# Mutating a minibinder against ferrous iron transport protein A

The target was ferrous iron transport protein A from Saprospirales.

Target sequence: MRLNNYSMHLLQLKKNESARIVDYLDKELASRLLTLGLLPETKLTYIRKAPFGGAHYIKFNGHAIALRENEALSIIIEKI

Starting binder: DSLGNLSPAEVEDLFLEAAMGSDPEQRRRAVRRLDAQYPDKGEGVALIRREVEEAVRRGEDPDEVADKVAELRKRYLQ

In silico complex, binder last:
Amino acid sequence: MRLNNYSMHLLQLKKNESARIVDYLDKELASRLLTLGLLPETKLTYIRKAPFGGAHYIKFNGHAIALRENEALSIIIEKI
Amino acid sequence: DSLGNLSPAEVEDLFLEAAMGSDPEQRRRAVRRLDAQYPDKGEGVALIRREVEEAVRRGEDPDEVADKVAELRKRYLQ
């Protein structure tokens, strides 16, 4: 049985690709991400990586946020 | 600091991080670095930060915000 690519890291998205959040790898980071509104089933779009530092910019629900690399790696998604 | 002068792209990124950073410490570090880059232009930095925060609140795309920052940087921070 072949699994579809449902479980992937946020950082596997390319620019302007969209996905929905399905899980988190780190419980403490998950608590922060939930507070930011990055909930399970939230649709997000990957926008850009910062040319300086390690920030990754996403859009969701009309908002934009710069995630640190460890936060971005913690988000598990299903590509839409 | 150990960074010396920042490129235009690096300055623009710091303004975006200051407004959109997921972590308050990330946002504070970005602000401190901008202030260090422009020690005599605190009013210009503050003005750009306000414009960026408003753009983020409106839901503008980070690429569009970066373009706005580039224009404001040239005008107020040269």

All structures and outcomes here were computed, not measured.

## 1. L3K/L16F

The binder's loop residue L3 had no steady target contact, while L16, in helix 1, rested against the target's Y57. When both were changed, the predicted outcome was a steep decline in binding. The mutant could not be placed reliably on the target. A rigid ring at 16 may have fitted poorly, though L3K could also have disturbed the binder.

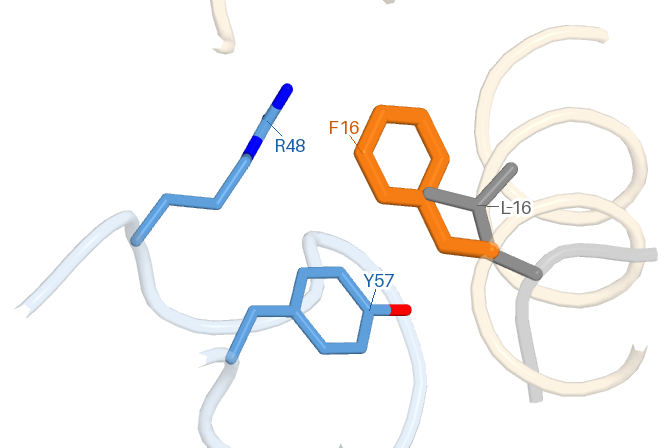
Binder mutation L16F near target R48 and Y57, with the old side chain gray, the new one orange and target residues blue. The close-ups each come from a single predicted structure, whose polar contacts are dashed; the text goes by what most predictions agree on, which may be fewer bonds.

## 2. P62A/D63S

In the binder's helix 4, P62 lay against target I47, Y57, K59 and A64, and D63 formed salt bridges with target K15 and R48. P62A/D63S was likely a major setback. No dependable binding mode emerged. Losing the proline ring and the negative charge together may have loosened this end of the interface.

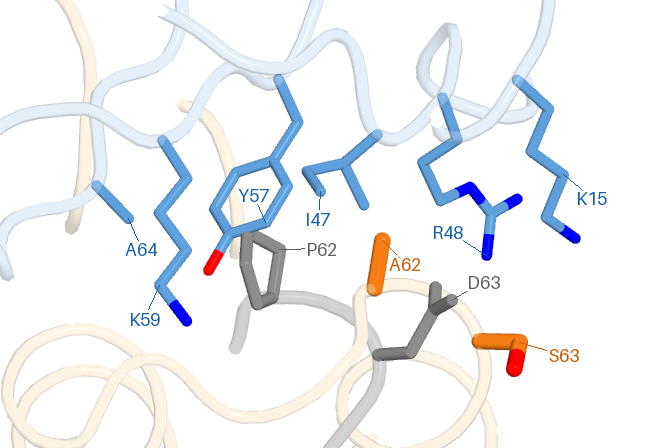
P62A/D63S with target K15, I47, R48, Y57, K59 and A64.

## 3. M20V/D23Y

Binder M20, in helix 1, contacted target Y57, A64 and I65 and made a backbone hydrogen bond with A66. The binder's loop residue D23 paired with target R68. Predicted affinity following M20V/D23Y turned out much lower, and the arrangement of the complex was uncertain. Valine has less reach than methionine and tyrosine cannot form a salt bridge, so either could have contributed.

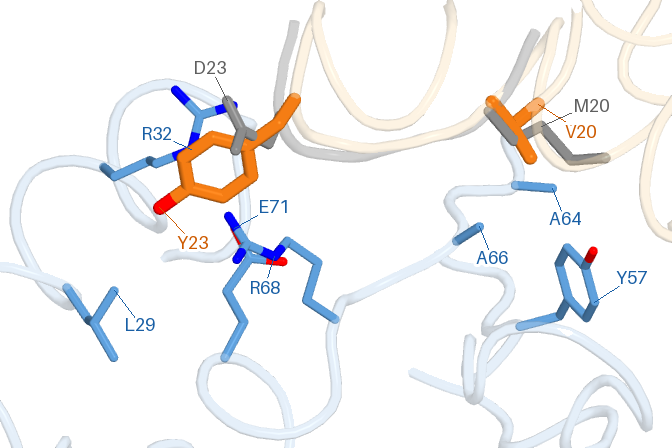
M20V/D23Y with target R32, Y57, A64, A66 and R68 among the residues drawn.

## 4. G59A/D63E

The binder's loop residue G59 only grazed target G62, while D63 bridged to target K15 and R48. In the presence of G59A/D63E, modelled binding appeared greatly diminished, with no trustworthy placement. The charge was preserved, so the longer acid may have been badly positioned, or the loop may have needed glycine's flexibility.

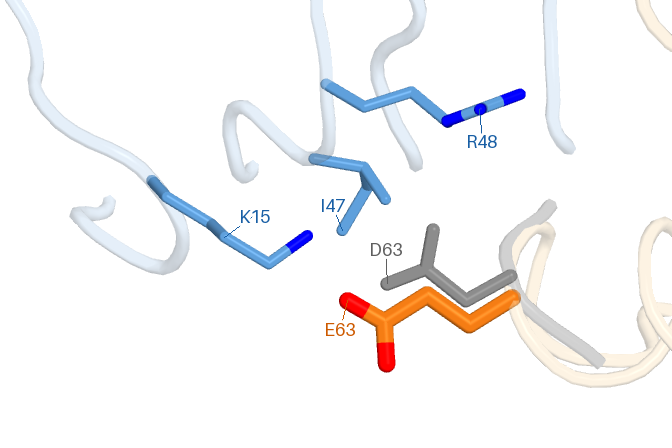
D63E laid onto the earlier design's pose, near target K15, I47 and R48.

## 5. D13P/A66L

Binder D13, in helix 1, touched target A50 and P51 and hydrogen-bonded to Y57. The binder's own A66, in helix 4, brushed target R48. With D13P/A66L in place, predicted binding was far weaker than for the current lead, still the starting design. How the mutant would sit was unclear. Proline removes the acid and tends to break a helix, making it a plausible cause, although the added leucine was not tested separately.

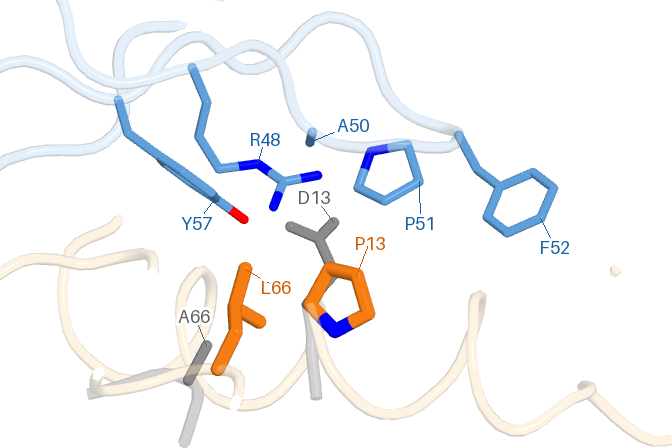
D13P/A66L with target R48, A50, P51, F52 and Y57.

## 6. L16Y/S22A

Binder L16 leaned on target Y57. The binder's loop residue S22 touched target I65 and L67 and hydrogen-bonded to R32, A66 and E71. Changing both brought a sharp decline in computed binding and left no convincing complex. Alanine lacks the hydroxyl that reached the target's A66 backbone and E71, and tyrosine may have crowded position 16.

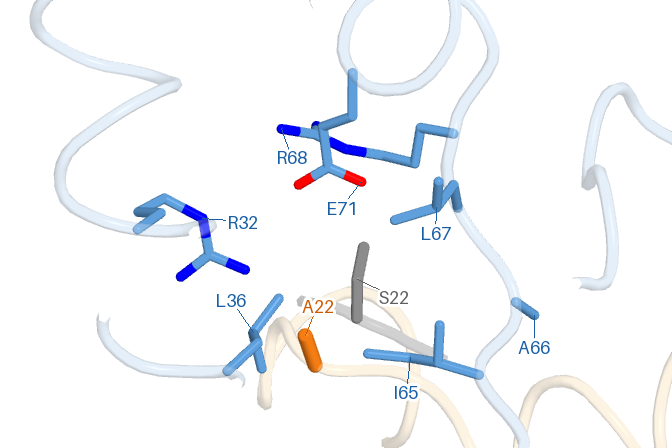
S22A laid onto the earlier design's pose, with target R32, L36, A66 and E71 among its neighbors.

## 7. E17L/M20F

In helix 1, binder E17 hydrogen-bonded through its backbone to target Y57, and M20 covered target Y57, A64 and I65. E17L/M20F was likely an improvement, and it became the current lead.

F20 kept methionine's partners and the backbone bond to target A66, while L17 lightly touched A55, Y57 and A66. Binder D13 lost contact with target A50, and binder P62 with K59. An aromatic ring and a leucine probably suited this largely nonpolar strand surface, but their separate effects were unknown.

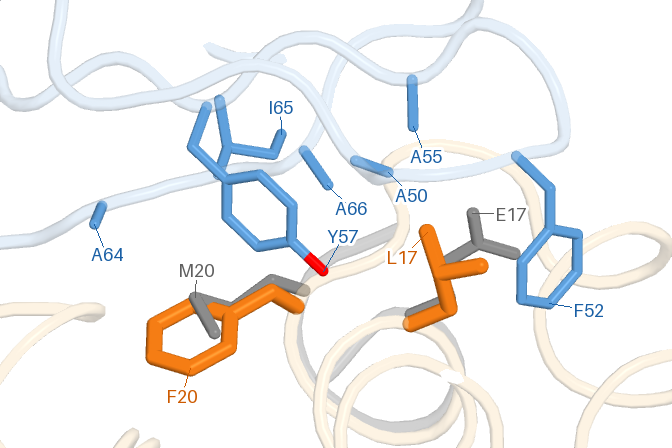
E17L/M20F with target A55, Y57, A64, I65 and A66 among the residues drawn.

## 8. D13E

In the current lead, binder D13 touched only target P51. Predicted affinity following D13E turned out higher, and the mutation was carried forward.

E13 formed a salt bridge with target R48, hydrogen-bonded to Y57 and packed against A50, F52 and Y57. As the only mutation, it earned the credit. The extra methylene apparently let the same charge reach partners that aspartate had missed.

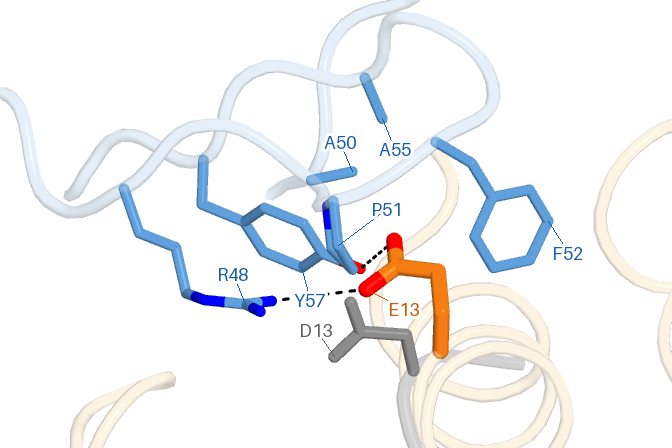
D13E with target R48, A50, P51, F52, A55 and Y57.

## 9. L17F/S22G

Binder L17 skimmed target A55, Y57 and A66, while S22 touched target L36 and hydrogen-bonded to A66 and E71. In the presence of L17F/S22G, modelled binding appeared severely diminished.

F17 gained packing against target A55, A66 and R68, but G22 made none of serine's hydrogen bonds, and binder D23 lost its salt bridge to R68. The new packing may have been poor compensation for a less securely anchored loop.

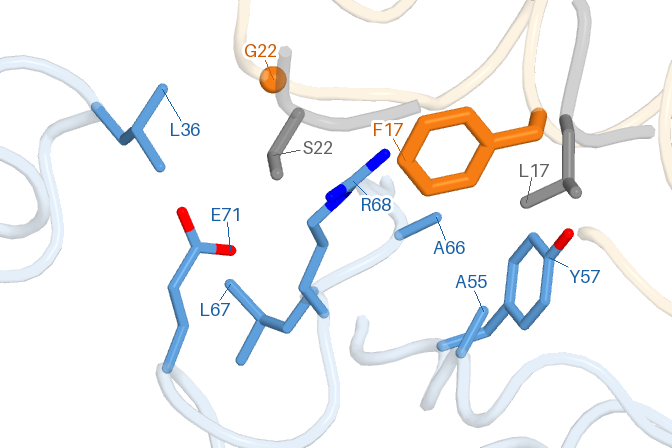
L17F/S22G with target L36, A55, A66, R68 and E71 among the residues drawn.

## 10. Q26E

Binder Q26, in helix 2, made glancing contact with target A66 and R68. With Q26E in place, predicted binding was about the same as for the current lead, which was retained.

E26 lay against target R68 without forming a salt bridge. Binder S22 lost contact with target L36, and binder D23 lost a salt bridge to R32. Placing an acid near an arginine was evidently not enough for a net gain.

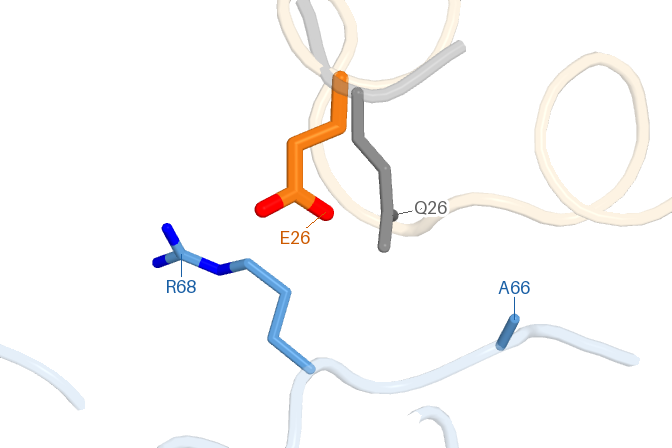
Q26E beside target A66 and R68.

## 11. A9I/E13D

In helix 1, binder A9 scarcely reached target F52, whereas E13 engaged target R48, A50, F52 and Y57. When both were replaced, the predicted outcome was a large decline.

I9 and D13 each touched only target P51. Shortening the acid removed its salt bridge and hydrogen bond, consistent with mutant 8, though isoleucine may have added to the loss.

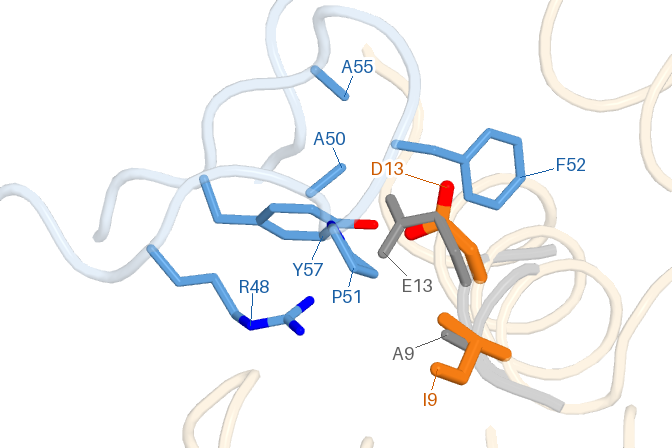
A9I/E13D with target R48, A50, P51, F52, A55 and Y57.

## 12. F20Y/G21F

Binder F20 lay across target Y57, A64, I65 and A66, while G21, in the following loop, hardly met target A66. F20Y/G21F was likely a step forward, and it became the current lead.

Y20 kept target Y57, A64 and the backbone bond to A66. F21 spread over A55, A66 and R68, and binder L14 and L17 gained contact with target F52. Small alanines leave room for a ring, so F21 plausibly filled space that glycine had left empty, although Y20 may also have helped.

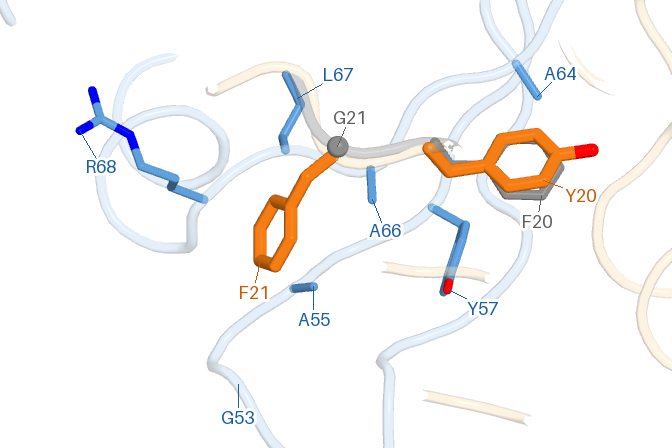
F20Y/G21F with target A55, Y57, A64, A66 and R68 among the residues drawn.

## 13. E13L/L16R

Binder E13 bonded to target R48 and Y57 and lay along A50, P51 and F52. Binder L16 just reached target R48 and Y57. Predicted affinity following E13L/L16R turned out far lower, and no reliable pose was found. Removing an acid and adding a positive charge near the target's R48 may have turned attraction into repulsion.

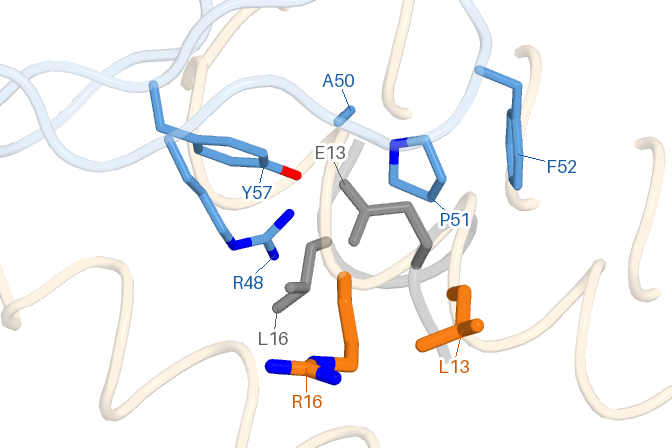
E13L/L16R laid onto the earlier design's pose, with target R48, A50, P51, F52 and Y57.

## 14. E13D/F21T

Binder E13 linked target R48 and Y57, and F21 covered target A55, A66 and R68. In the presence of E13D/F21T, computed binding appeared much diminished.

D13 again reached only target P51, and T21 made slight contact with A66. Binder S22 lost both hydrogen bonds to target A66, and binder L17 left F52. Small gains, a backbone bond from L17 to target Y57 and packing of Y20 on A66, apparently could not offset shortening two well-placed side chains.

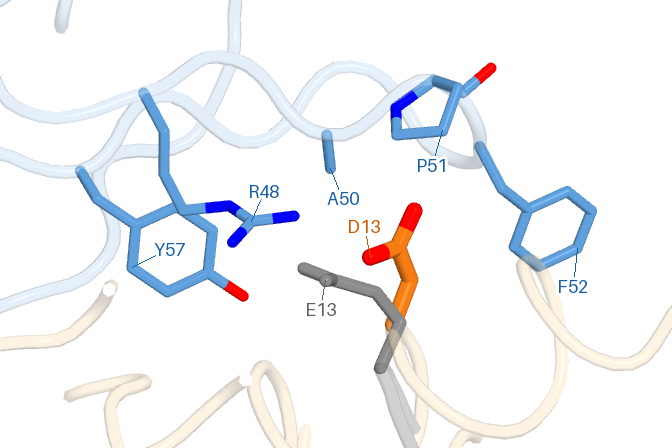
E13D with target R48, A50, P51, F52 and Y57.

## 15. L17F/S22W

Binder L17 rested on target F52, while S22 touched target L36 and hydrogen-bonded to A66 and E71. With L17F/S22W in place, predicted binding was much weaker than for the current lead.

F17 moved to target A55. W22 contacted R32, L36, L67 and E71, keeping the E71 bond and the backbone-to-backbone bond with A66. However, the binder shifted: E13 lost its salt bridge to target R48, and E13 and L14 both left F52. The bulkier pair probably gained local contacts at the cost of the overall fit.

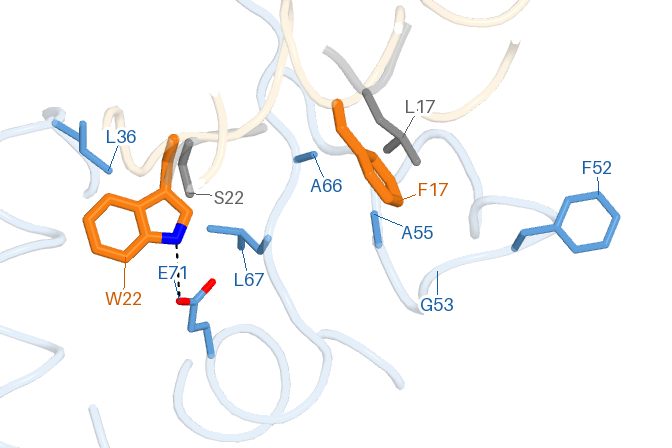
L17F/S22W with target L36, F52, A55, A66, L67 and E71 among the residues drawn.

## 16. E10D/P62H

Binder E10, in helix 1, touched target F52, and P62 sat against target I47, Y57 and A64. After both were changed, predicted binding showed little difference, so the current lead stayed.

D10 still reached F52. H62 kept I47 and Y57 and hydrogen-bonded to target R48, while binder D63 lost both salt bridges. The new bond may have compensated, or those bridges may have mattered less than mutant 2 suggested.

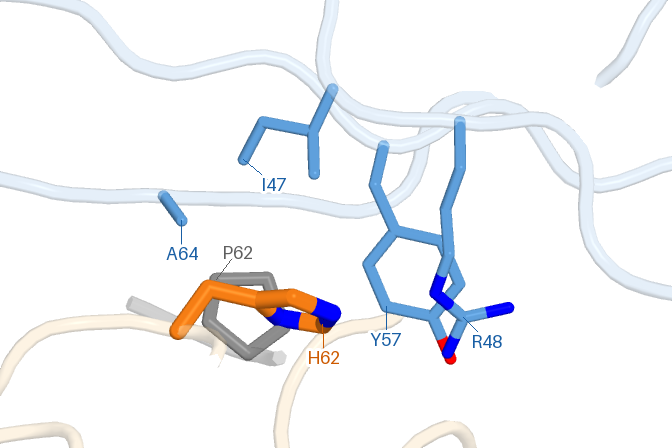
P62H with target I47, R48, Y57 and A64.

## 17. L17D/Y20I

Binder L17 contacted target F52, and Y20 lay on target Y57 and A64. L17D/Y20I was likely a setback, though a milder one than the earlier losses.

D17 hydrogen-bonded to target Y57, and I20 packed against Y57, A64, I65 and A66, keeping the backbone bond. Binder A9 gained contact with target F52. Binder E13, however, exchanged its bonds to R48 and Y57 for the backbone of target F52 and G53. The new acid may have displaced E13 from its better partners.

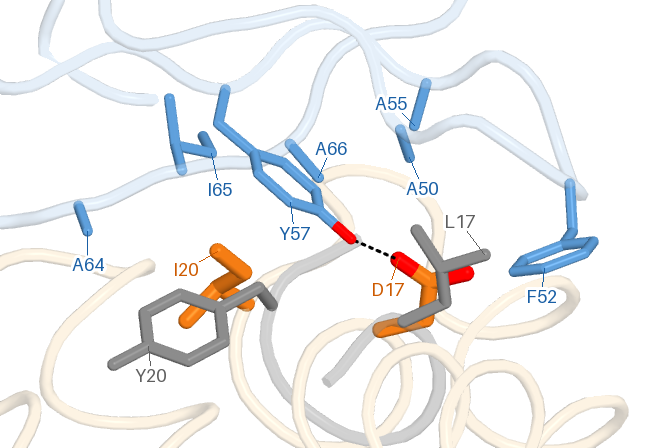
L17D/Y20I with target F52, Y57, A64, I65 and A66 among the residues drawn.

## 18. L16I/D63L

Binder L16 sat at the margin of target R48 and Y57, and D63 paired with target K15 and R48. Predicted affinity following L16I/D63L turned out much lower.

I16 packed against target Y57 and L63 against I47 and R48, but both salt bridges vanished and binder L17 left target F52. Since mutant 16 had tolerated losing those bridges, their absence was an incomplete explanation. Leucine may have suited the charged site poorly, or branched isoleucine may have strained helix 1.

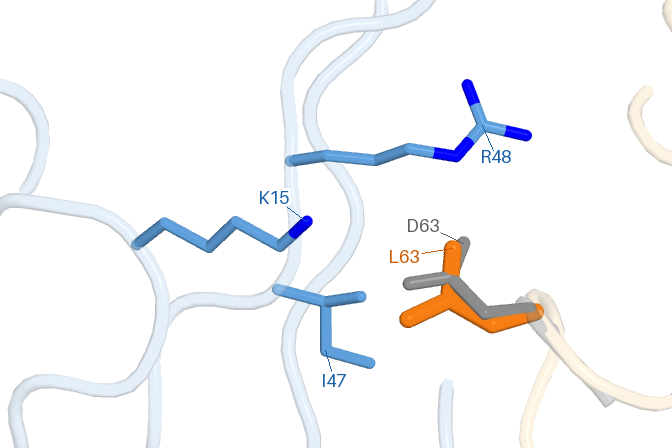
D63L with target K15, I47 and R48.

## The best design

Mutant 12 was the best overall, carrying D13E/E17L/M20Y/G21F relative to the start. It was predicted to bind far better than the starting design, with a confidently modelled interface.

Final binder: DSLGNLSPAEVEELFLLAAYFSDPEQRRRAVRRLDAQYPDKGEGVALIRREVEEAVRRGEDPDEVADKVAELRKRYLQ

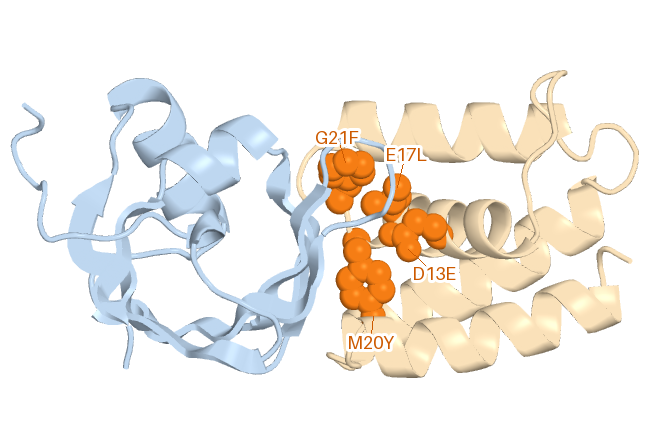
The final complex, with the target pale blue, the binder pale orange and side chains that differ from the start as orange spheres.

## What this target wants from a binder

The predictions favored glutamate at binder position 13, long enough to reach target R48 and Y57. This was the only gain traced to a single mutation. They also favored aromatic rings at 20 and 21, over the target's Y57, A64, A55 and A66, and leucines at 14 and 17 beside target F52. At 22, they favored a small serine bonding to the target's A66 backbone and E71.

Around this core, the best design kept acids facing the target's basic residues: D23 near R32 and R68, D61 near K59, and D63 near K15 and R48. Binder P62 packed against target I47, Y57 and A64. Positions 10, 26 and 62 tolerated the substitutions in mutants 10 and 16 without a predicted gain.

The predictions disfavored shortening or neutralizing E13, putting phenylalanine or aspartate at 17, using valine or isoleucine at 20, shrinking F21, and replacing L16, S22 or D63. Most of these warnings came from paired mutations, so the blame on any one residue remained tentative.